# Substitutions in an antibody Fv against a Rhizobium protein

The target is an arginyl tRNA synthetase N-terminal domain-containing protein from Rhizobium.

Target sequence: MSVKSAALAALASAYKLNGLEAAPSVVRSTKPEFGDLQCNDMMPLAKAAGKTARELAASVATAAHHDVFEDVSVAGPGFLNFRLSNETIAQRRQLCWEIPR

Starting Fv, with heavy (HC) and light (LC) chains each numbered sequentially: VH: EVKLVESGPELKKPGETVKISCKASGFTFTDGLINWVKQAPGKGLKWMGWIDTSTGKPTYADDFKGRFAFSLETSASTAYLQINNLKNEDTATYFCARNEYYGNEFEYWGQGTTLTVSS VL: DIVMTQAPATLSVTPGDRVSLSCRASQSIYRQLYWYQQKSHESPRLLLKYASTRESGIPSRFSGSGSGSDFTLTINSVEPEDVGMYYCQNAFSLPLTFGGGTKLEIK

Predicted complex (target, then binder):
């Protein structure tokens, strides 16, 4: 399972727990100091959820915490930042090694 | 060099209006949040809210919805705090503080503006 | 609102002492906890970000630990210039909230 797929799976679960009917998306973080991946979905979803984007982001972050990520955090008007666990980074490197040319 | 410079001390009477400025230099103004923080004399820090410098959209803590207004003058790289219908309890030092759009830390602070409201 | 509780309210210490300042959140804020120092008549200064990461230029005698709802700021060997107020801040959910502060003073 790729890092991106793991992030999307965690978000999909958190979206379901928060009553959100949208496909999650992630992008690479703009700077390493903010994390590895970023989710910008909360701002377009906030109106339907009846919350501010920052409130929705906090709710989703609480639900999205699991072993793939060392950390999930909320920033700005409602961004989610994700830091990968060392175990997840190591597993990805092992998969690259195990796919020789 | 990143700097936030606030306007000078204010002495006001109840019922008046004050407008405090926070001028930014040394960074791209429109890629962060300008926060306002109140510190009453001898008291701790209280977050009032922020203004998004890219959209101009303010967000207020509940206690600061009403008489308080955040605004921007982007061409002057300046954020403003306006307090209408001043009350004695508005006596405080007001700080502006900036964080990057995707971060959370208040890395840069203005020097504070002291407001005294007395009859 | 997330309530941030700091203890003790005042620490009176001798230079060279190792001291610890407690900060508790009323619910989990994960690691979105920030520490600020405020010296007399100055604006606050960022010390630690994300519970434990020192801001650039902050002396190594300052360290932070904790996650979830219990956090500690440690000053390994207090110096006279460390006198002032120390505030922790929730940055997980709005409103952003500060603790009541711990005053550090020299005996």
């Amino acid at each position: 399972m790729s890092v991106k797929s793991a992030a999307l799976a965690a978000l999909a679960s958190a979206y379901k727990l928060n009553g959100l009917e949208a496909a999650p998306s992630v992008v690479r973080s703009t700077k390493p100091e903010f994390g590895d991946l970023q989710c910008n979905d909360m701002m377009p979803l906030a109106k339907a959820a009846g919350k501010t984007a920052r409130e929705l982001a906090a709710s989703v972050a609480t639900a999205a915490h699991h072993d793939v990520f060392e950390d999930v955090s909320v920033a700005g008007p409602g961004f989610l930042n994700f830091r990968l666990s060392n175990e997840t980074i190591a597993q990805r490197r092992q998969l690259c090694w195990e796919i020789p040319r | 060099e990143v700097k936030l410079v606030e306007s000078g001390p204010e002495l006001k009477k109840p019922g008046e209006t004050v407008k405090i400025s926070c001028k930014a230099s040394g960074f791209t103004f429109t890629d962060g949040l300008i926060n306002w923080v109140k510190q009453a004399p001898g008291k701790g820090l209280k977050w009032m809210g922020w203004i998004d410098t890219s959209t101009g959209k303010p967000t207020y803590a509940d206690d600061f919805k009403g008489r308080f207004a955040f605004s921007l003058e982007t061409s002057a790289s300046t954020a403003y705090l306006q307090i209408n219908n001043l009350k004695n309890e508005d006596t405080a030092t007001y700080f502006c503080a900036r964080n990057e759009y995707y971060g959370n830390e208040f890395e840069y602070w203005g020097q504070g503006t002291t407001l005294t409201v007395s009859s | 609102d997330i309530v941030m509780t700091q203890a003790p309210a005042t620490l009176s210490v001798t230079p060279g002492d190792r001291v610890s300042l407690s900060c508790r959140a009323s619910q989990s804020i994960y690691r979105q906890l920030y520490w600020y120092q405020q010296k007399s008549h100055e604006s606050p200064r960022l010390l630690l970000k994300y519970a434990s990461t020192r801001e650039s230029g902050i002396p190594s005698r300052f360290s932070g630990s904790g996650s979830g709802s219990d956090f500690t700021l440690t000053i390994n060997s207090v110096e006279p210039e460390d006198v002032g107020m120390y505030y922790c801040q929730n940055a997980f959910s709005l409103p952003l909230t500060f603790g009541g502060g711990t005053k550090l003073e020299i005996k």

All structures and changes in binding reported here are computational predictions, not laboratory measurements.

(1) HC Y101W/Y102W with LC Y30W is computed to be strongly unfavorable against the starting Fv, the initial reference. In the reference, HC Tyr101 rests on target Pro77 and Phe79, HC Tyr102 on target Phe34, Gln38 and Phe79, and LC Tyr30 on target His65. The candidate cannot be placed reliably. The larger indoles may crowd these sites, but their effects are not separable.

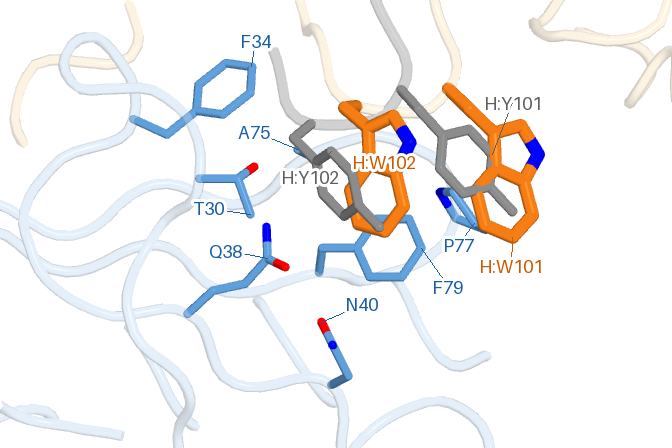
HC Y101W/Y102W, with old side chains in gray, new ones in orange, and target residues including Phe34, Pro77 and Phe79 in blue. Here and below, any dashes link polar atoms that lie close in one sampled model; some don't hold up in repeat predictions, and the text doesn't count them.

(2) HC Y102R/N104D is computed to be favorable. HC Arg102 preserves the tyrosine's packing and its backbone hydrogen bond to target Asn81, and adds hydrogen bonds to target Gln38 and Asn40. HC Asp104 forms a salt bridge with target Arg54 and bonds to the target backbone at Gly76 instead of Val74. These polar pairings plausibly explain the gain, and the candidate becomes the reference.

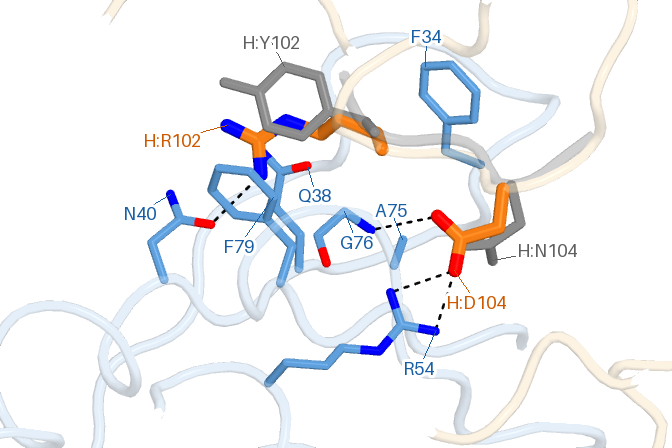
HC Y102R/N104D with target Gln38, Asn40, Arg54 and Gly76.

(3) For HC R102G/D104N, the computed effect is strongly unfavorable, and no dependable binding mode emerges. The substitutions remove both the side chain that lies against target Phe34 and Phe79 and the charge paired with target Arg54. The candidate differs from the starting Fv only by glycine at HC 102, which suggests that the interface needs a substantial side chain there.

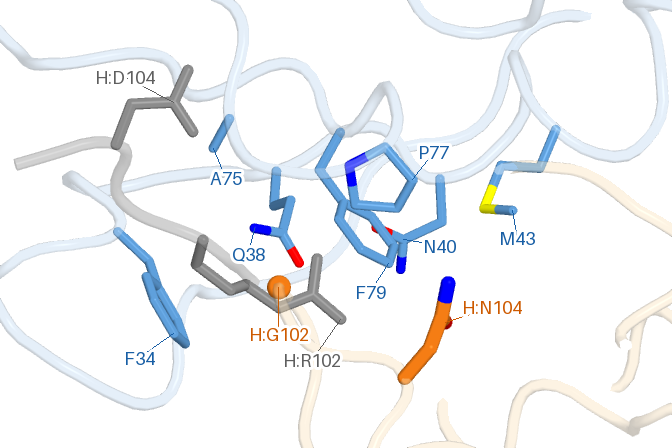
HC R102G/D104N with target Phe34, Gln38, Asn40 and Phe79.

(4) Combining HC E100F/D104N with LC Y30S is computed to be unfavorable. HC Phe100 still contacts target Phe34 but lacks the glutamate's salt bridge to target Lys31. HC Asn104 bonds to the target backbone but gives up the bridge to target Arg54. LC Ser30 exchanges packing on target His65 for a hydrogen bond to target Asp71. The new hydrogen bonds apparently do not offset the lost charge pairs and packing.

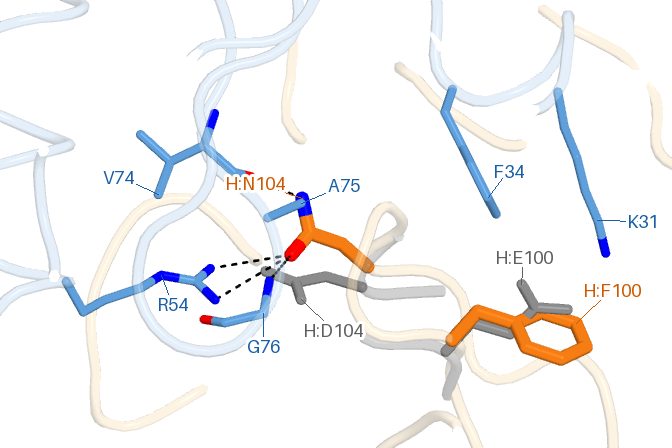
HC E100F/D104N with target Lys31, Phe34, Arg54 and Val74.

(5) The candidate carrying HC R102G and LC F92L is computed to be strongly unfavorable. Glycine cannot supply the arginine's side-chain contacts, and leucine replaces a ring that lies on target Ala58 and Val74. The modelled complex is too uncertain to assign new contacts, as with the earlier glycine at HC 102.

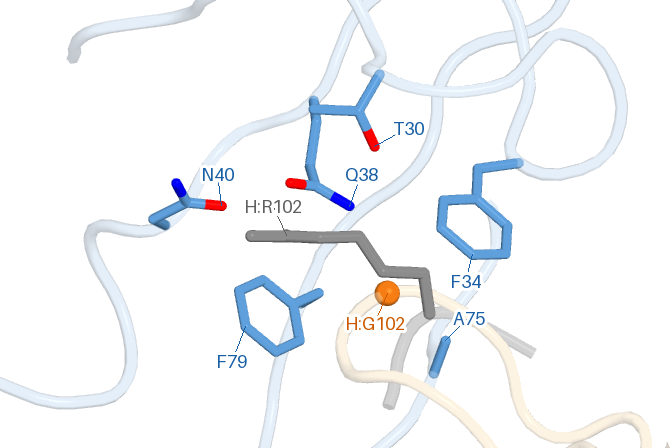
HC R102G with target Phe34, Gln38, Asn40 and Phe79.

(6) HC R102Y/G103P is computed to be highly unfavorable. HC Tyr102 still lies against target Phe34 and Phe79, but the hydrogen bonds to target Gln38, Asn40 and Asn81 disappear. HC Pro103 contacts target Phe34, which the glycine only grazes. Since tyrosine makes the backbone bond to target Asn81 in the starting Fv, the proline may be distorting CDR-H3.

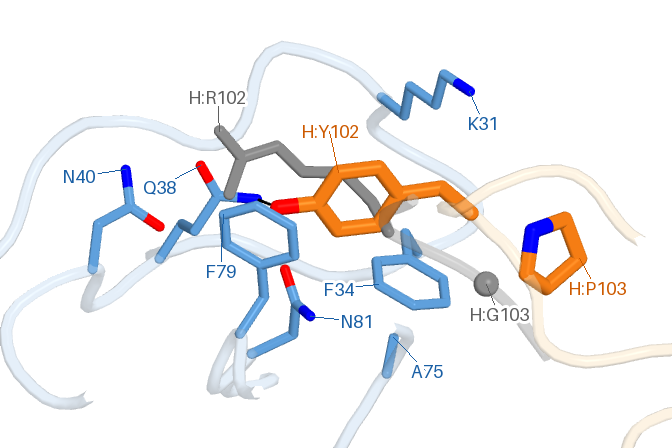
HC R102Y/G103P with target Lys31, Phe34, Phe79 and Asn81.

(7) A strongly unfavorable change is computed for HC R102M/G103I with LC Q32M, and the Fv finds no reliable placement. Methionine lacks the polar groups with which HC Arg102 bonds to target Gln38 and Asn40, and LC Gln32 to the backbone of target Val74. Branched isoleucine may also strain CDR-H3, although no single cause is established.

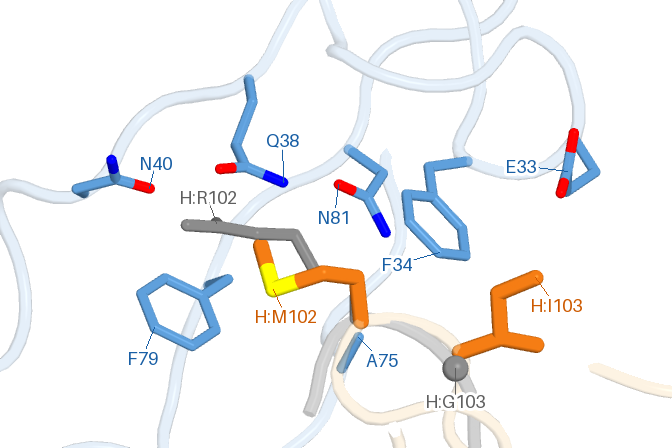
HC R102M/G103I with target Phe34, Gln38, Asn40 and Asn81.

(8) LC Y50G/F92L is computed to be unfavorable. LC Tyr50 only brushes target Asp71 and Ser73, and glycine makes no persistent contact. LC Leu92 keeps the backbone hydrogen bond to target Arg54 but loses the ring's packing on target Ala58 and Val74. Poorer coverage of this small hydrophobic patch probably contributes.

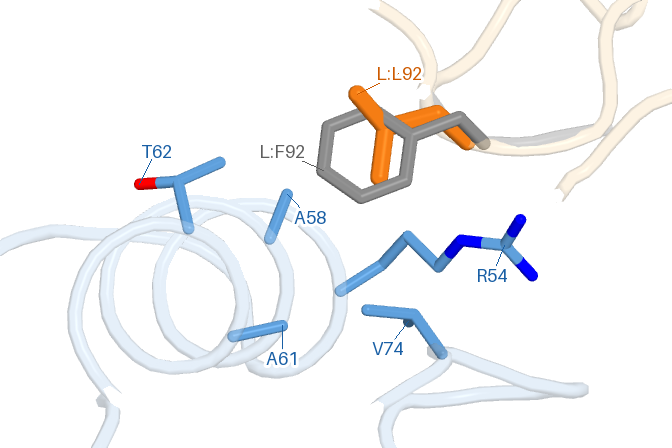
LC F92L with target Arg54, Ala58 and Val74.

(9) Together, HC G103N and LC Y30F are computed to be favorable. LC Phe30 retains the tyrosine's contact with target His65 and also reaches target Thr62, so the ring may sit better on this helix without its hydroxyl. HC Asn103, like glycine, only skims target Phe34 and Ala75, and its contacts explain no benefit. Both substitutions pass into the new reference.

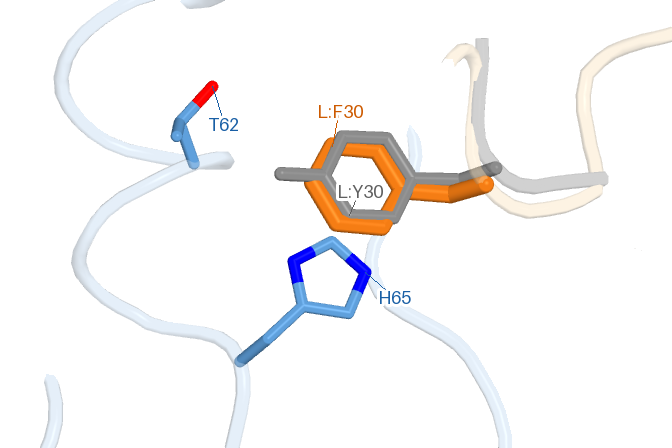
LC Y30F with target Thr62 and His65.

(10) HC D104Y with LC F30Y is computed to be strongly unfavorable and yields no trustworthy pose. At HC 104, a bulky neutral ring replaces the short carboxylate that pairs with target Arg54 and bonds to the backbone of target Gly76. This is the likelier cause, because earlier references accommodate LC Tyr30.

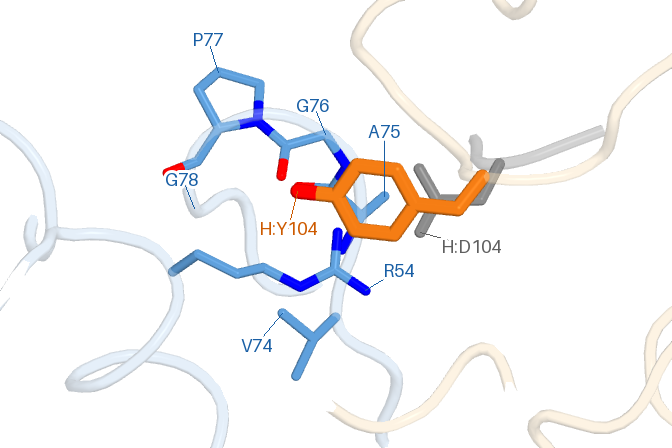
HC D104Y, overlaid on the reference pose, with target Arg54, Val74, Ala75 and Gly76.

(11) For HC Y101M with LC Y50F/L96F, the computed effect is favorable. HC Met101 keeps the packing on target Pro77 and Phe79, although a backbone hydrogen bond to target Gly76 is lost. LC Phe50 settles against target Asp71 and Ser73, and LC Phe96 against target Arg54, where their predecessors make marginal contact at most. HC Asn103 also gains packing on target Phe34. A closer fit at several sites may underlie the gain, and all three substitutions are carried forward as the reference.

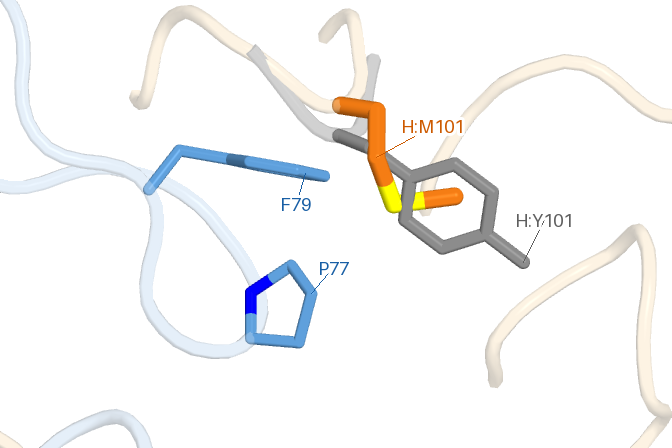
HC Y101M with target Pro77 and Phe79.

(12) LC L94Y/F96L is computed to be unfavorable. LC Tyr94 maintains contact with target Arg54 and adds a hydrogen bond to the backbone of target Gly76, but LC Leu96 scarcely reaches that arginine. HC Trp50 also loses its packing on target Gly76, and HC Glu100 on target Phe34. These losses seem to outweigh the added bond.

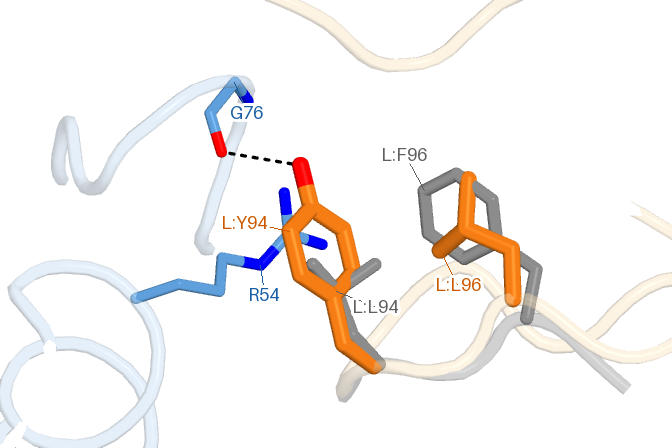
LC L94Y/F96L with target Arg54 and Gly76.

(13) The LC F92L/L94Q candidate is computed to be strongly unfavorable. LC Leu92 again keeps its backbone bond while losing target Ala58 and Val74, and LC Gln94 hardly engages target Arg54, on which the leucine rests. HC Met101 gains a backbone bond to target Gly76, but HC Glu100 loses contact with target Phe34. The result is consistent with a need for nonpolar packing from CDR-L3.

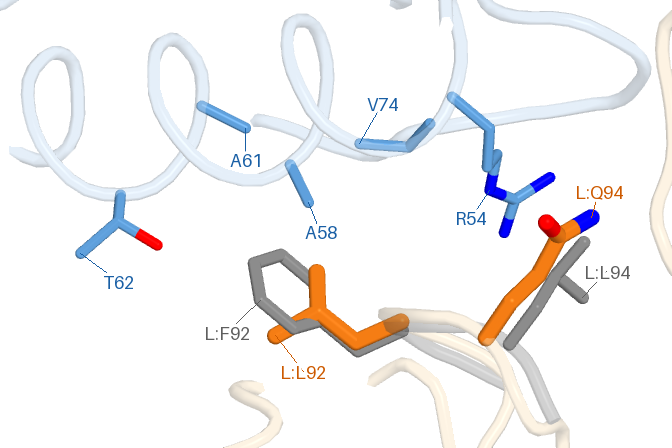
LC F92L/L94Q with target Arg54, Ala58 and Val74.

(14) Pairing HC R102Y with LC F50Y is computed to be unfavorable. HC Tyr102 reproduces the arginine's packing and its backbone bond to target Asn81, but not its hydrogen bond to target Asn40. LC Tyr50 gains a hydrogen bond to target Ser73 and loses packing on target Asp71. Either loss could account for the decline.

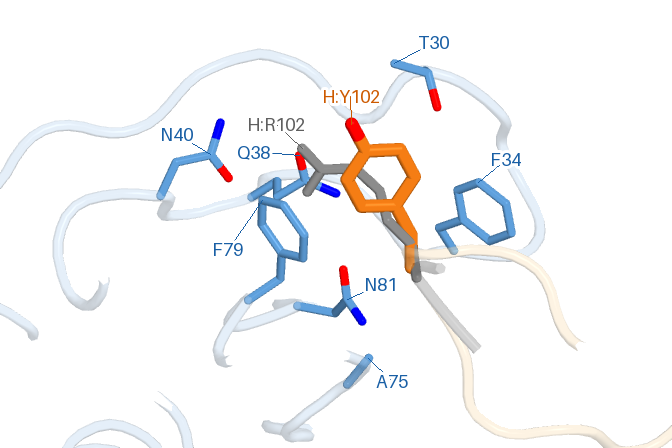
HC R102Y with target Phe34, Gln38, Asn40 and Phe79.

(15) HC M101Y with LC F30A/F50Y is computed to be unfavorable. HC Tyr101 recovers the backbone bond to target Gly76 but no longer covers target Pro77. LC Ala30 loses the ring's contacts with target Thr62 and His65, LC Tyr50 loses target Asp71, and LC Phe92 loses target Val74. Thinner packing across these sites is the probable explanation.

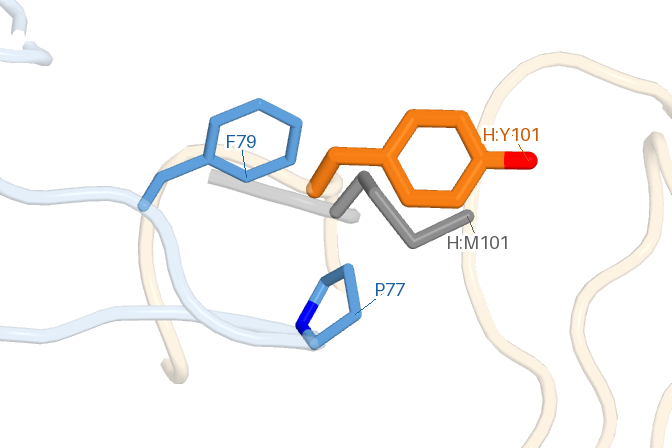
HC M101Y with target Pro77 and Phe79.

The best design overall is candidate 11, which carries HC Y101M/Y102R/G103N/N104D and LC Y30F/Y50F/L96F. Its binding is computed to be far more favorable than that of the starting Fv, and its interface is predicted with confidence.

Final sequence: VH: EVKLVESGPELKKPGETVKISCKASGFTFTDGLINWVKQAPGKGLKWMGWIDTSTGKPTYADDFKGRFAFSLETSASTAYLQINNLKNEDTATYFCARNEMRNDEFEYWGQGTTLTVSS VL: DIVMTQAPATLSVTPGDRVSLSCRASQSIFRQLYWYQQKSHESPRLLLKFASTRESGIPSRFSGSGSGSDFTLTINSVEPEDVGMYYCQNAFSLPFTFGGGTKLEIK

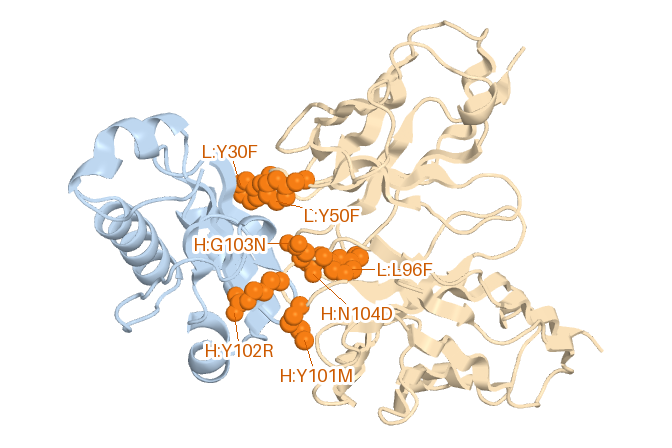
The final complex, with the target in pale blue, the Fv in pale orange and side chains that differ from the start as orange spheres.

The predictions favor a CDR-H3 that combines packing with specific polar pairing. Arginine at HC 102 lies along target Phe34, Gln38 and Phe79 and bonds to target Asn40, while a short acidic side chain at HC 104 pairs with target Arg54. Methionine at HC 101 covers target Pro77 and Phe79, and asparagine is accommodated at HC 103.

On the light chain, the predictions favor nonpolar side chains: LC Phe92 over target Ala58 and Val74, LC Leu94 and Phe96 against target Arg54, LC Phe30 on target Thr62 and His65, and LC Phe50 on target Asp71 and Ser73. The best design also retains polar LC Gln32, bonded to the backbone of target Val74.

Because the substitutions come in groups, individual preferences remain inferences. The predictions argue against glycine at HC 102, tryptophans at both HC 101 and 102, proline or isoleucine at HC 103, loss of the charge at HC 104, and smaller side chains in place of the light-chain rings. They also disfavor gaining a hydrogen bond at the expense of established packing.